The target was a helix-turn-helix transcriptional regulator.

Target sequence: MLHKALRLIRQYHKESLVDLSASLGIPKDRIVDLESGVWSPSIEILQRYASHFDIPVSSLVFFSESLGTQGRLSKRLRLNLAGKVLDIVEWVSNKNEKTEKA

Starting binder sequence: SIIEEEKEIVKEMKEILKEAPKIVESPDPKDPKILFKIIIKFMDVFGKFIYLLPELPPPPPPEEEEEVEEYYEEKLEEMDEILDLIMKFLKKQ

Co-folded model of the target and the binder:
């Protein structure tokens, strides 16, 4: 889920992988692997994304299973909510990209 | 304190539940930038909620662990209902 969220946020901002790589200081191939779900980013890497896109890092932590999975909240409920949020972000990213091309 | 942080998070969740339907029903619901800002705010509040839950102390007496879980699940179900409304509205577009 986190890997899809990061991809969709980049696409919403219409930012290329090359430009994002330069801005984050992360090799382009590492970003490709990240967006494909090959590896999970640390909180430090999420902070770089958050700072770059000017969003709260907690917005990205929302999708992370490894950073906020302990305690009293049902994992099933959290994942269900995350899935619905991803669907909305995908809709918004697609509309933003299409609208400005027209 | 952690308890004051929880109260602030609940307050923010209530504000989202109040404002999000107004935006979805507005005359300009197709503006993705406005909806993006709302959904980012939703993710922010919910992420704070999830991130802080493992470190929260038990609620004040006479709360039980079951009562705490039911309280938080009720808030998450309220947010789930708002997401369903947003998705239903977007599918009409």

All structures and outcomes were computed rather than measured, each effect reflecting how a predicted interface was rated.

## Mutant 1

According to the prediction, M43F, E73R and L90F made the binder worse at holding the target. In the starting design, the first incumbent, M43 on binder helix 2 had nestled among target S59, F62, F63 and V85. On helix 3, L90 had rested against target I88 and W91, while E73 grazed target S74 and L77. The mutant could not be placed reliably, so crowding by the new rings remained a conjecture.

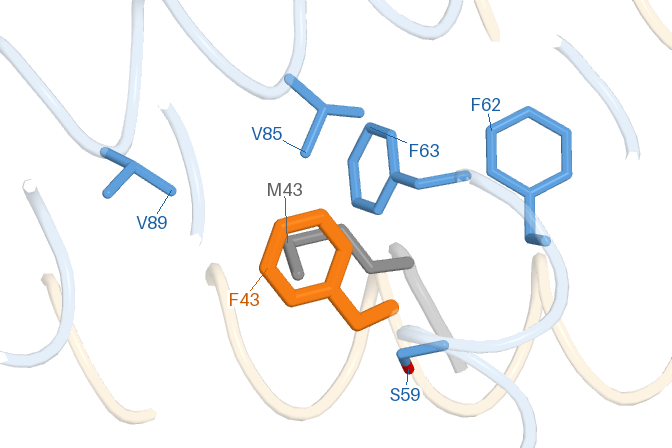
M43F near target S59, F62, F63 and V85, with the old side chain gray, the new one orange and target residues blue. Dashes in these pictures mark polar contacts in a single prediction; the text follows the consensus of the predictions, so the two can differ.

## Mutant 2

Compared with the incumbent, M43V and L90K produced looser predicted binding. No dependable pose emerged. Valine may have lacked methionine's reach toward target F62 and F63, and lysine brought a charge to a position that had faced nonpolar target I88 and W91.

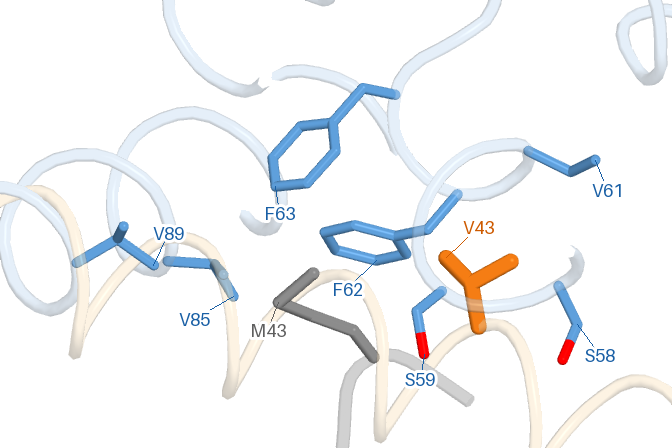
M43V laid onto the earlier design's pose, near target S59, F62, F63 and V85.

## Mutant 3

For E65M and L90A, predicted binding was higher, and both helix 3 edits were carried forward. Binder E65 had made no steady contact, whereas methionine brushed target R72. Alanine at 90 kept target W91 but gave up I88. A large side chain thus seemed unnecessary there, although these small contact changes did not explain the gain.

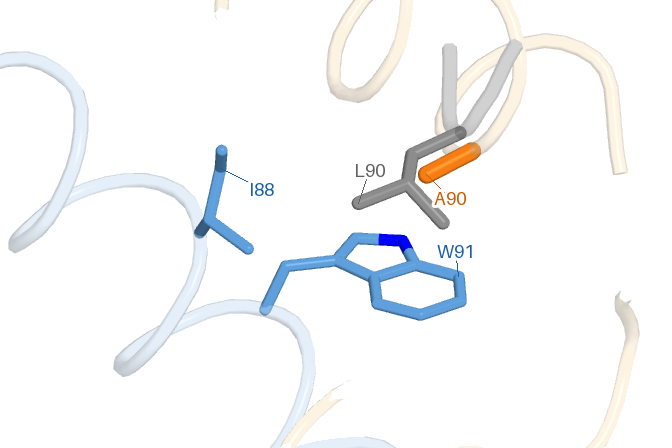
L90A beside target I88 and W91.

## Mutant 4

The computed consequence of E73P, M79H and A90I was weakened binding. Binder E73 had leaned on target L77, M79 had skimmed target L81, and A90 had met target W91. The new contacts were uncertain. Proline, lacking a backbone amide hydrogen, may have distorted helix 3, which bore all three edits.

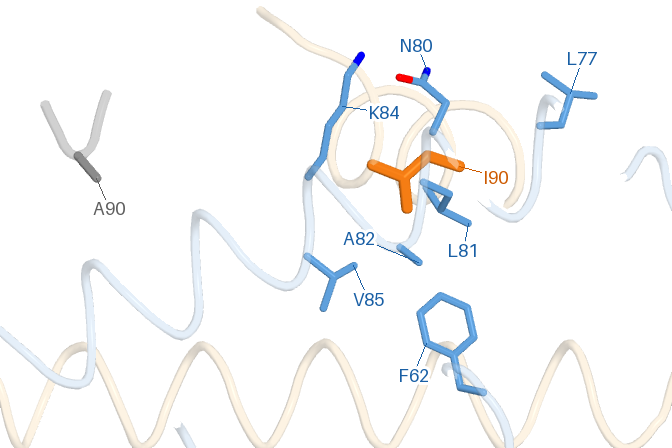
A90I laid onto the earlier design's pose, with target L77, L81, K84 and V85 drawn.

## Mutant 5

Once I50R and P54A were made, the binder was expected to grip more loosely than the incumbent. I50 on helix 2 had lain against target F62 and R78, and P54 in the following loop against target Q70. Either the added charge or a more flexible loop could have hurt, but there was no trustworthy pose to consult.

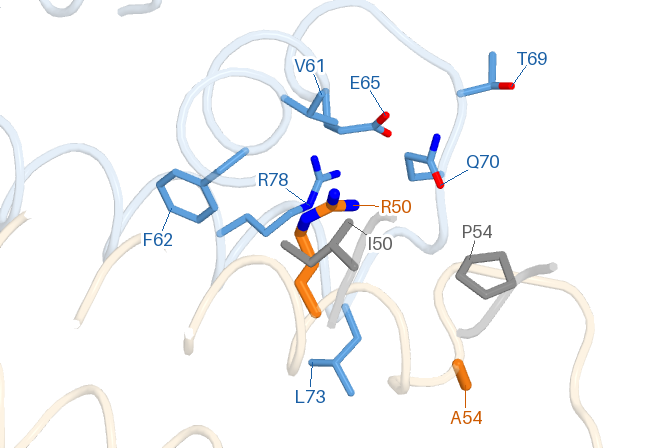
I50R and P54A near target F62, Q70, L73 and R78.

## Mutant 6

Carrying I50R, P59E and M87K, the modelled complex appeared far less stable than the incumbent, and its geometry was unresolved. Binder loop residue P59 had lacked a steady partner, but M87 on helix 3 had covered target D87 and I88. Along with the repeated I50R, lysine therefore put a second charge where nonpolar packing had been, a possible source of the large loss.

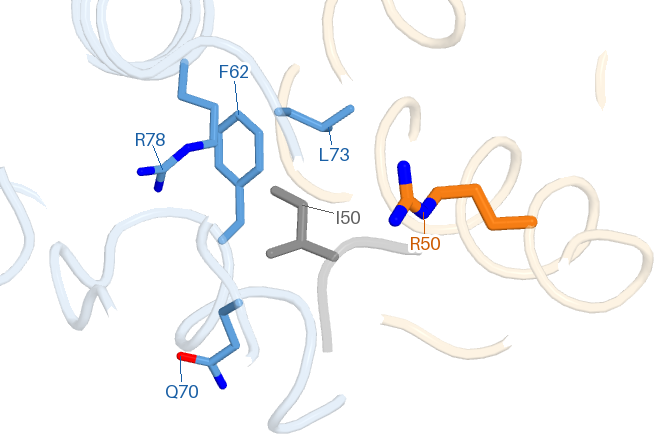
I50R laid onto the earlier design's pose, near target F62, L73 and R78.

## Mutant 7

According to the prediction, F36L, M43F and I86E left the binder much worse at holding the target. F36 on helix 2 had engaged target Y12, H13 and V92, M43 the patch around target F62, and I86 on helix 3 target I88. No reliable arrangement was found. Shrinking, enlarging and charging three hydrophobic contacts at once probably spoiled the fit.

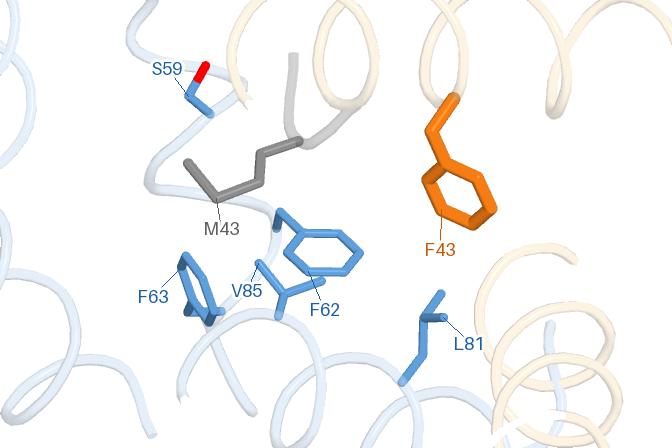
M43F laid onto the earlier design's pose, among target S59, F62, F63 and V85.

## Mutant 8

Relative to the incumbent, P32E, E73D and I86L gave looser computed binding. These binder positions had touched target K95, L77 and I88, respectively. Glutamate at 32, early in helix 2, might have paired with the lysine, but the pose was too uncertain to tell. Aspartate's shorter reach and poorer helix propensity offered one possible explanation for the loss.

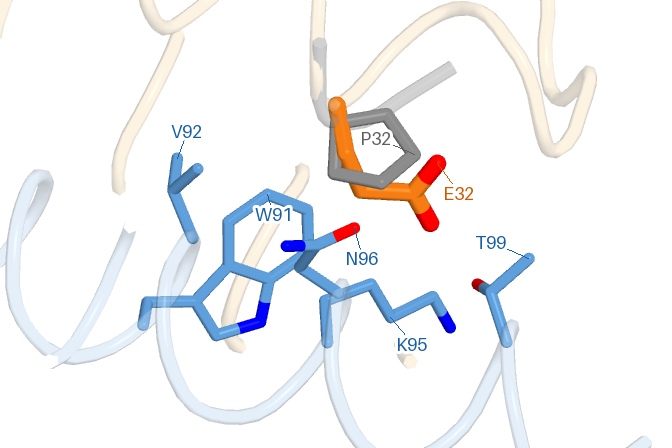
P32E near target W91, K95 and N96.

## Mutant 9

For P32L, I50R and D80E, predicted binding rose, and this mutant became the incumbent. Where proline had met only target K95, leucine also reached W91 and N96. Binder R50 traded target F62 and R78 for L73. On helix 3, E80 retained packing with target L81 and K84, but exchanged the K84 salt bridge for a hydrogen bond to target N80.

The binder loop also shifted, with L52 reaching target G68 and L53 replacing Y51 against target V61. Because I50R had appeared in two losses, its value may have depended on its companions, such as the broader nonpolar contact of L32.

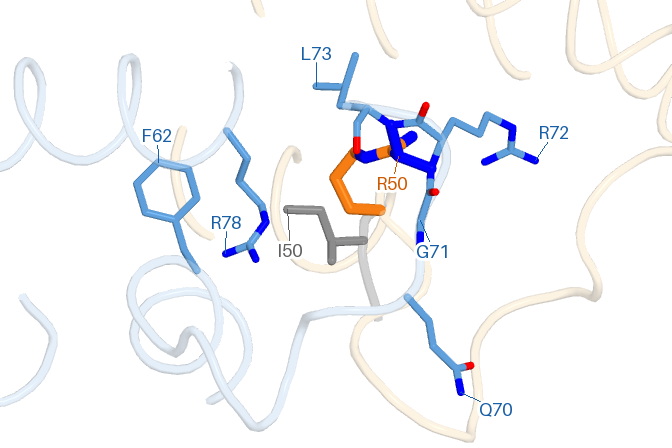
I50R near target F62, L73 and R78.

## Mutant 10

The predicted consequence of M43L and E80H was greatly weakened binding. The mutant had no credible placement. Branched leucine may have fitted beside target F62 and F63 less well than flexible methionine, while histidine removed a negative charge next to target K84.

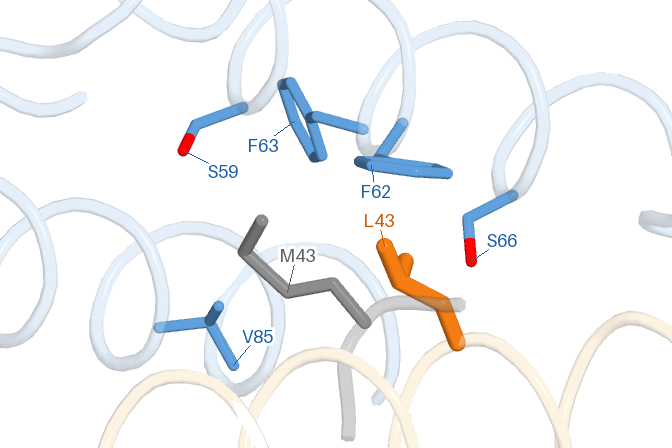
M43L among target S59, F62, F63 and V85.

## Mutant 11

With F42Y and Y72F in place, the binder's modelled grip was far looser than the incumbent's. F42 on helix 2 had contacted target V85, and Y72 on helix 3 target R72 and L73. The edits added one hydroxyl and removed another. Burying a polar group near the valine could have been costly, though the new contacts could not be established.

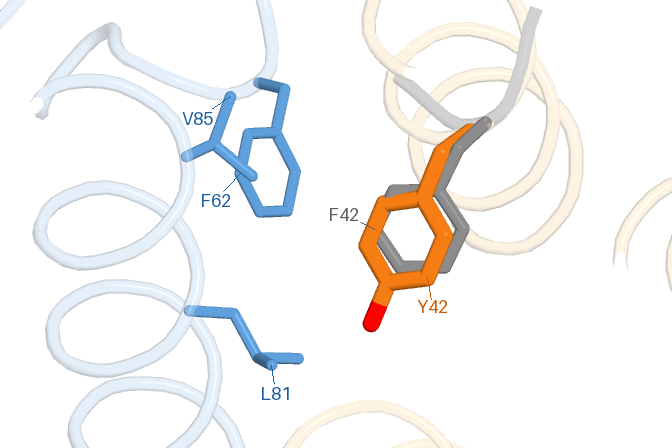
F42Y beside target F62, L81 and V85.

## Mutant 12

Carrying K33R, F42Y and Y72K, the predicted complex appeared much less stable than the incumbent and had no well-defined pose. K33 on helix 2 had only grazed target Y12. The recurrence of F42Y cast suspicion on its hydroxyl, but both mutants had also replaced binder Y72, so either position could have been responsible.

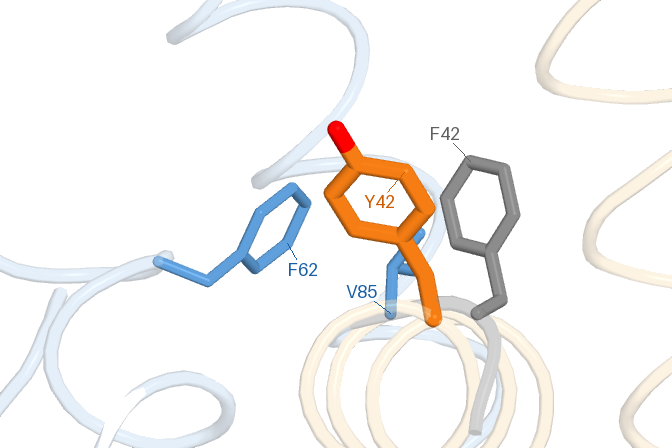
F42Y laid onto the earlier design's pose, beside target F62 and V85.

## Mutant 13

According to the prediction, F46V, L52I and P59E made the binder far better at holding the target, and all three were kept. Valine on helix 2 retained target F62 but released L81. In the loop, I52 lightly touched target R72, whereas leucine had met target V61 and G68, and binder Y51 took V61 back from L53.

Binder P59 had scarcely reached target R72, but glutamate formed a salt bridge with it. That pairing plausibly contributed, although P59E had not rescued mutant 6 and was never tested alone.

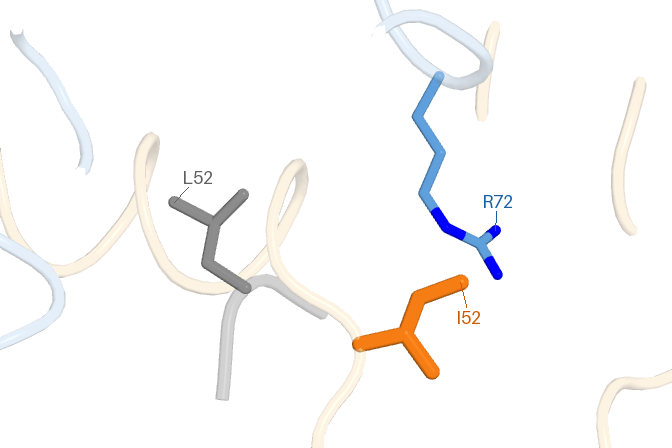
L52I near target R72, with the old binder laid onto the new pose.

## Mutant 14

Set against the incumbent, D44A and P54A yielded looser predicted binding. D44 on helix 2 had lain against target P56 and hydrogen-bonded to S58, with a backbone bond to S59. Alanine touched target P56 and S59 and made a backbone bond to S58, but its side chain could accept none, a likely cost. Binder A54 gained only a glancing contact with target Q70, while binder I40 and F49 lost backbone bonds to target S59 and R72, respectively.

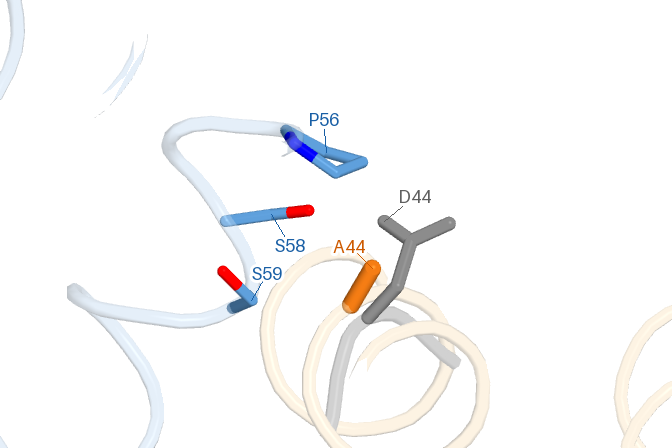
D44A beside target P56, S58 and S59.

## Mutant 15

For P21L, I39M and D44A, computed binding was lower. Position 21 on helix 1 made no steady contact either way. Methionine at 39 on helix 2 added target V85 to I88, but A44 kept only the backbone bond to target S59. Target W91 lost binder V24, P27 and L35 while gaining M87. This second loss with D44A suggested, without proving, that the carboxylate mattered.

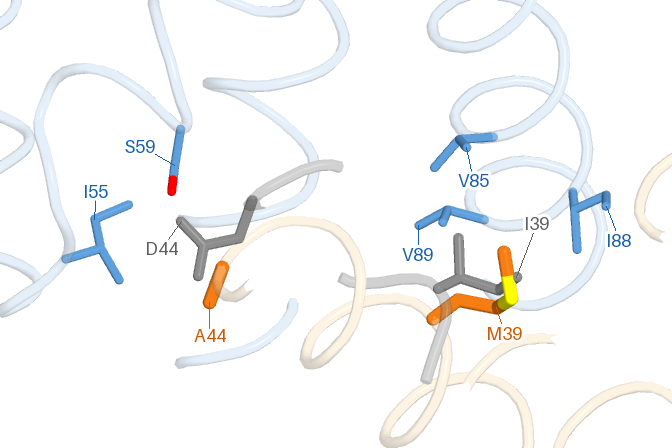
D44A and I39M near target S59, V85 and I88, with the old binder laid onto the new pose.

## Mutant 16

Once Y51I and P54A were made, the binder was predicted to grip more loosely than the incumbent. The loop nevertheless gained contacts: I51 added target S58 to V61, and A54 reached target G68. Binder F49, however, again lost its packing and backbone bond with target R72. Every mutant containing P54A had lost, hinting that proline helped shape the loop.

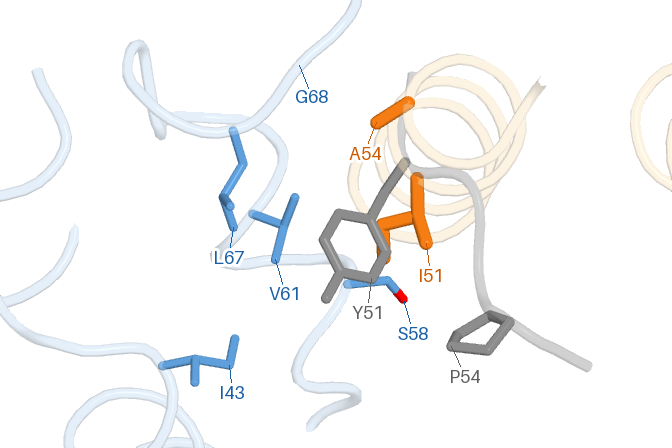
Y51I and P54A near target S58, V61, L67 and G68.

## Mutant 17

Carrying K30P and V45K, the modelled complex appeared about as stable as the incumbent, which was retained. Neither helix 2 position had held a steady contact, and afterward only P30 brushed target W91. Binder M13 and F49 gained packing with target L77, perhaps offsetting the departure of binder V24 and P27 from W91 and the loss of F49's backbone bond to target R72.

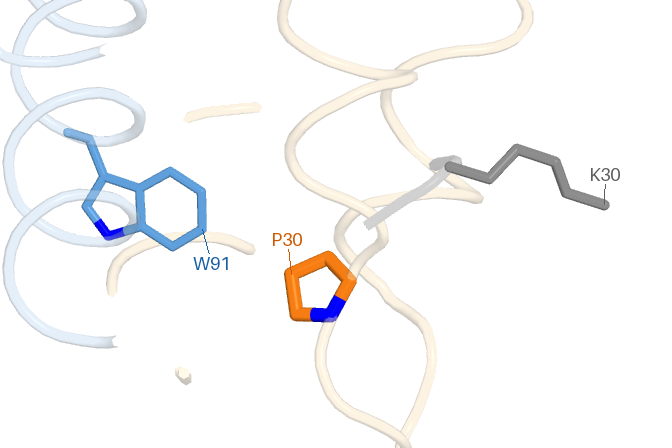
K30P near target W91, with the old binder laid onto the new pose.

## The final design

The best design was mutant 13, predicted to bind far better than the start. It carried P32L, F46V, I50R, L52I, P59E, E65M, D80E and L90A.

Final sequence: SIIEEEKEIVKEMKEILKEAPKIVESPDPKDLKILFKIIIKFMDVVGKFRYILPELPPEPPPEEMEEVEEYYEEKLEEMEEILDLIMKFAKKQ

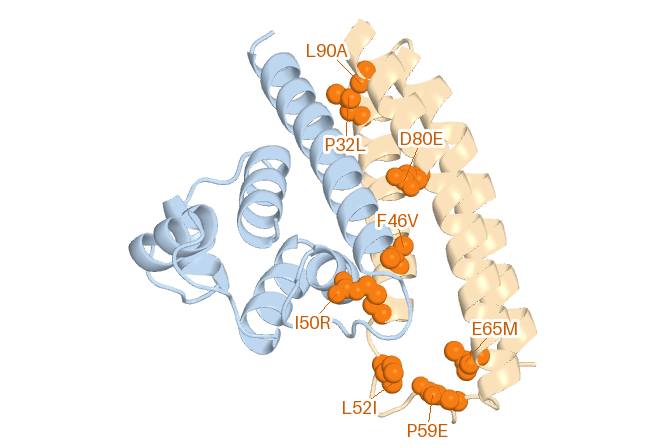
The whole final complex, with the target pale blue, the binder pale orange and side chains that differ from the start as orange spheres.

The predictions favored a hydrophobic face on binder helix 2: aromatic F36 against target Y12, H13 and V92, I39 against target I88, and F42, M43 and V46 around target F62. Helix 3 extended it, laying L76, L83, I86 and M87 along the target helix from L77 to I88. Binder L32 and the small A90 both met target W91.

Around this core, the favored design placed acidic side chains by complementary partners: binder D44 by target S58, E59 by target R72, and E80 and D84 by target K84. Binder R50 hydrogen-bonded to the backbone of target V61, F62 and S64, despite the like charge of nearby target R78.

The predictions disfavored mutants that replaced binder M43, Y72 or E73, carried F42Y, D44A or P54A, or put a charge at 86, 87 or 90. Since every edit had companions, these were cautions drawn from combinations. Overall, they favored keeping the core nonpolar, with methionine at 43, and pairing charges at its edges.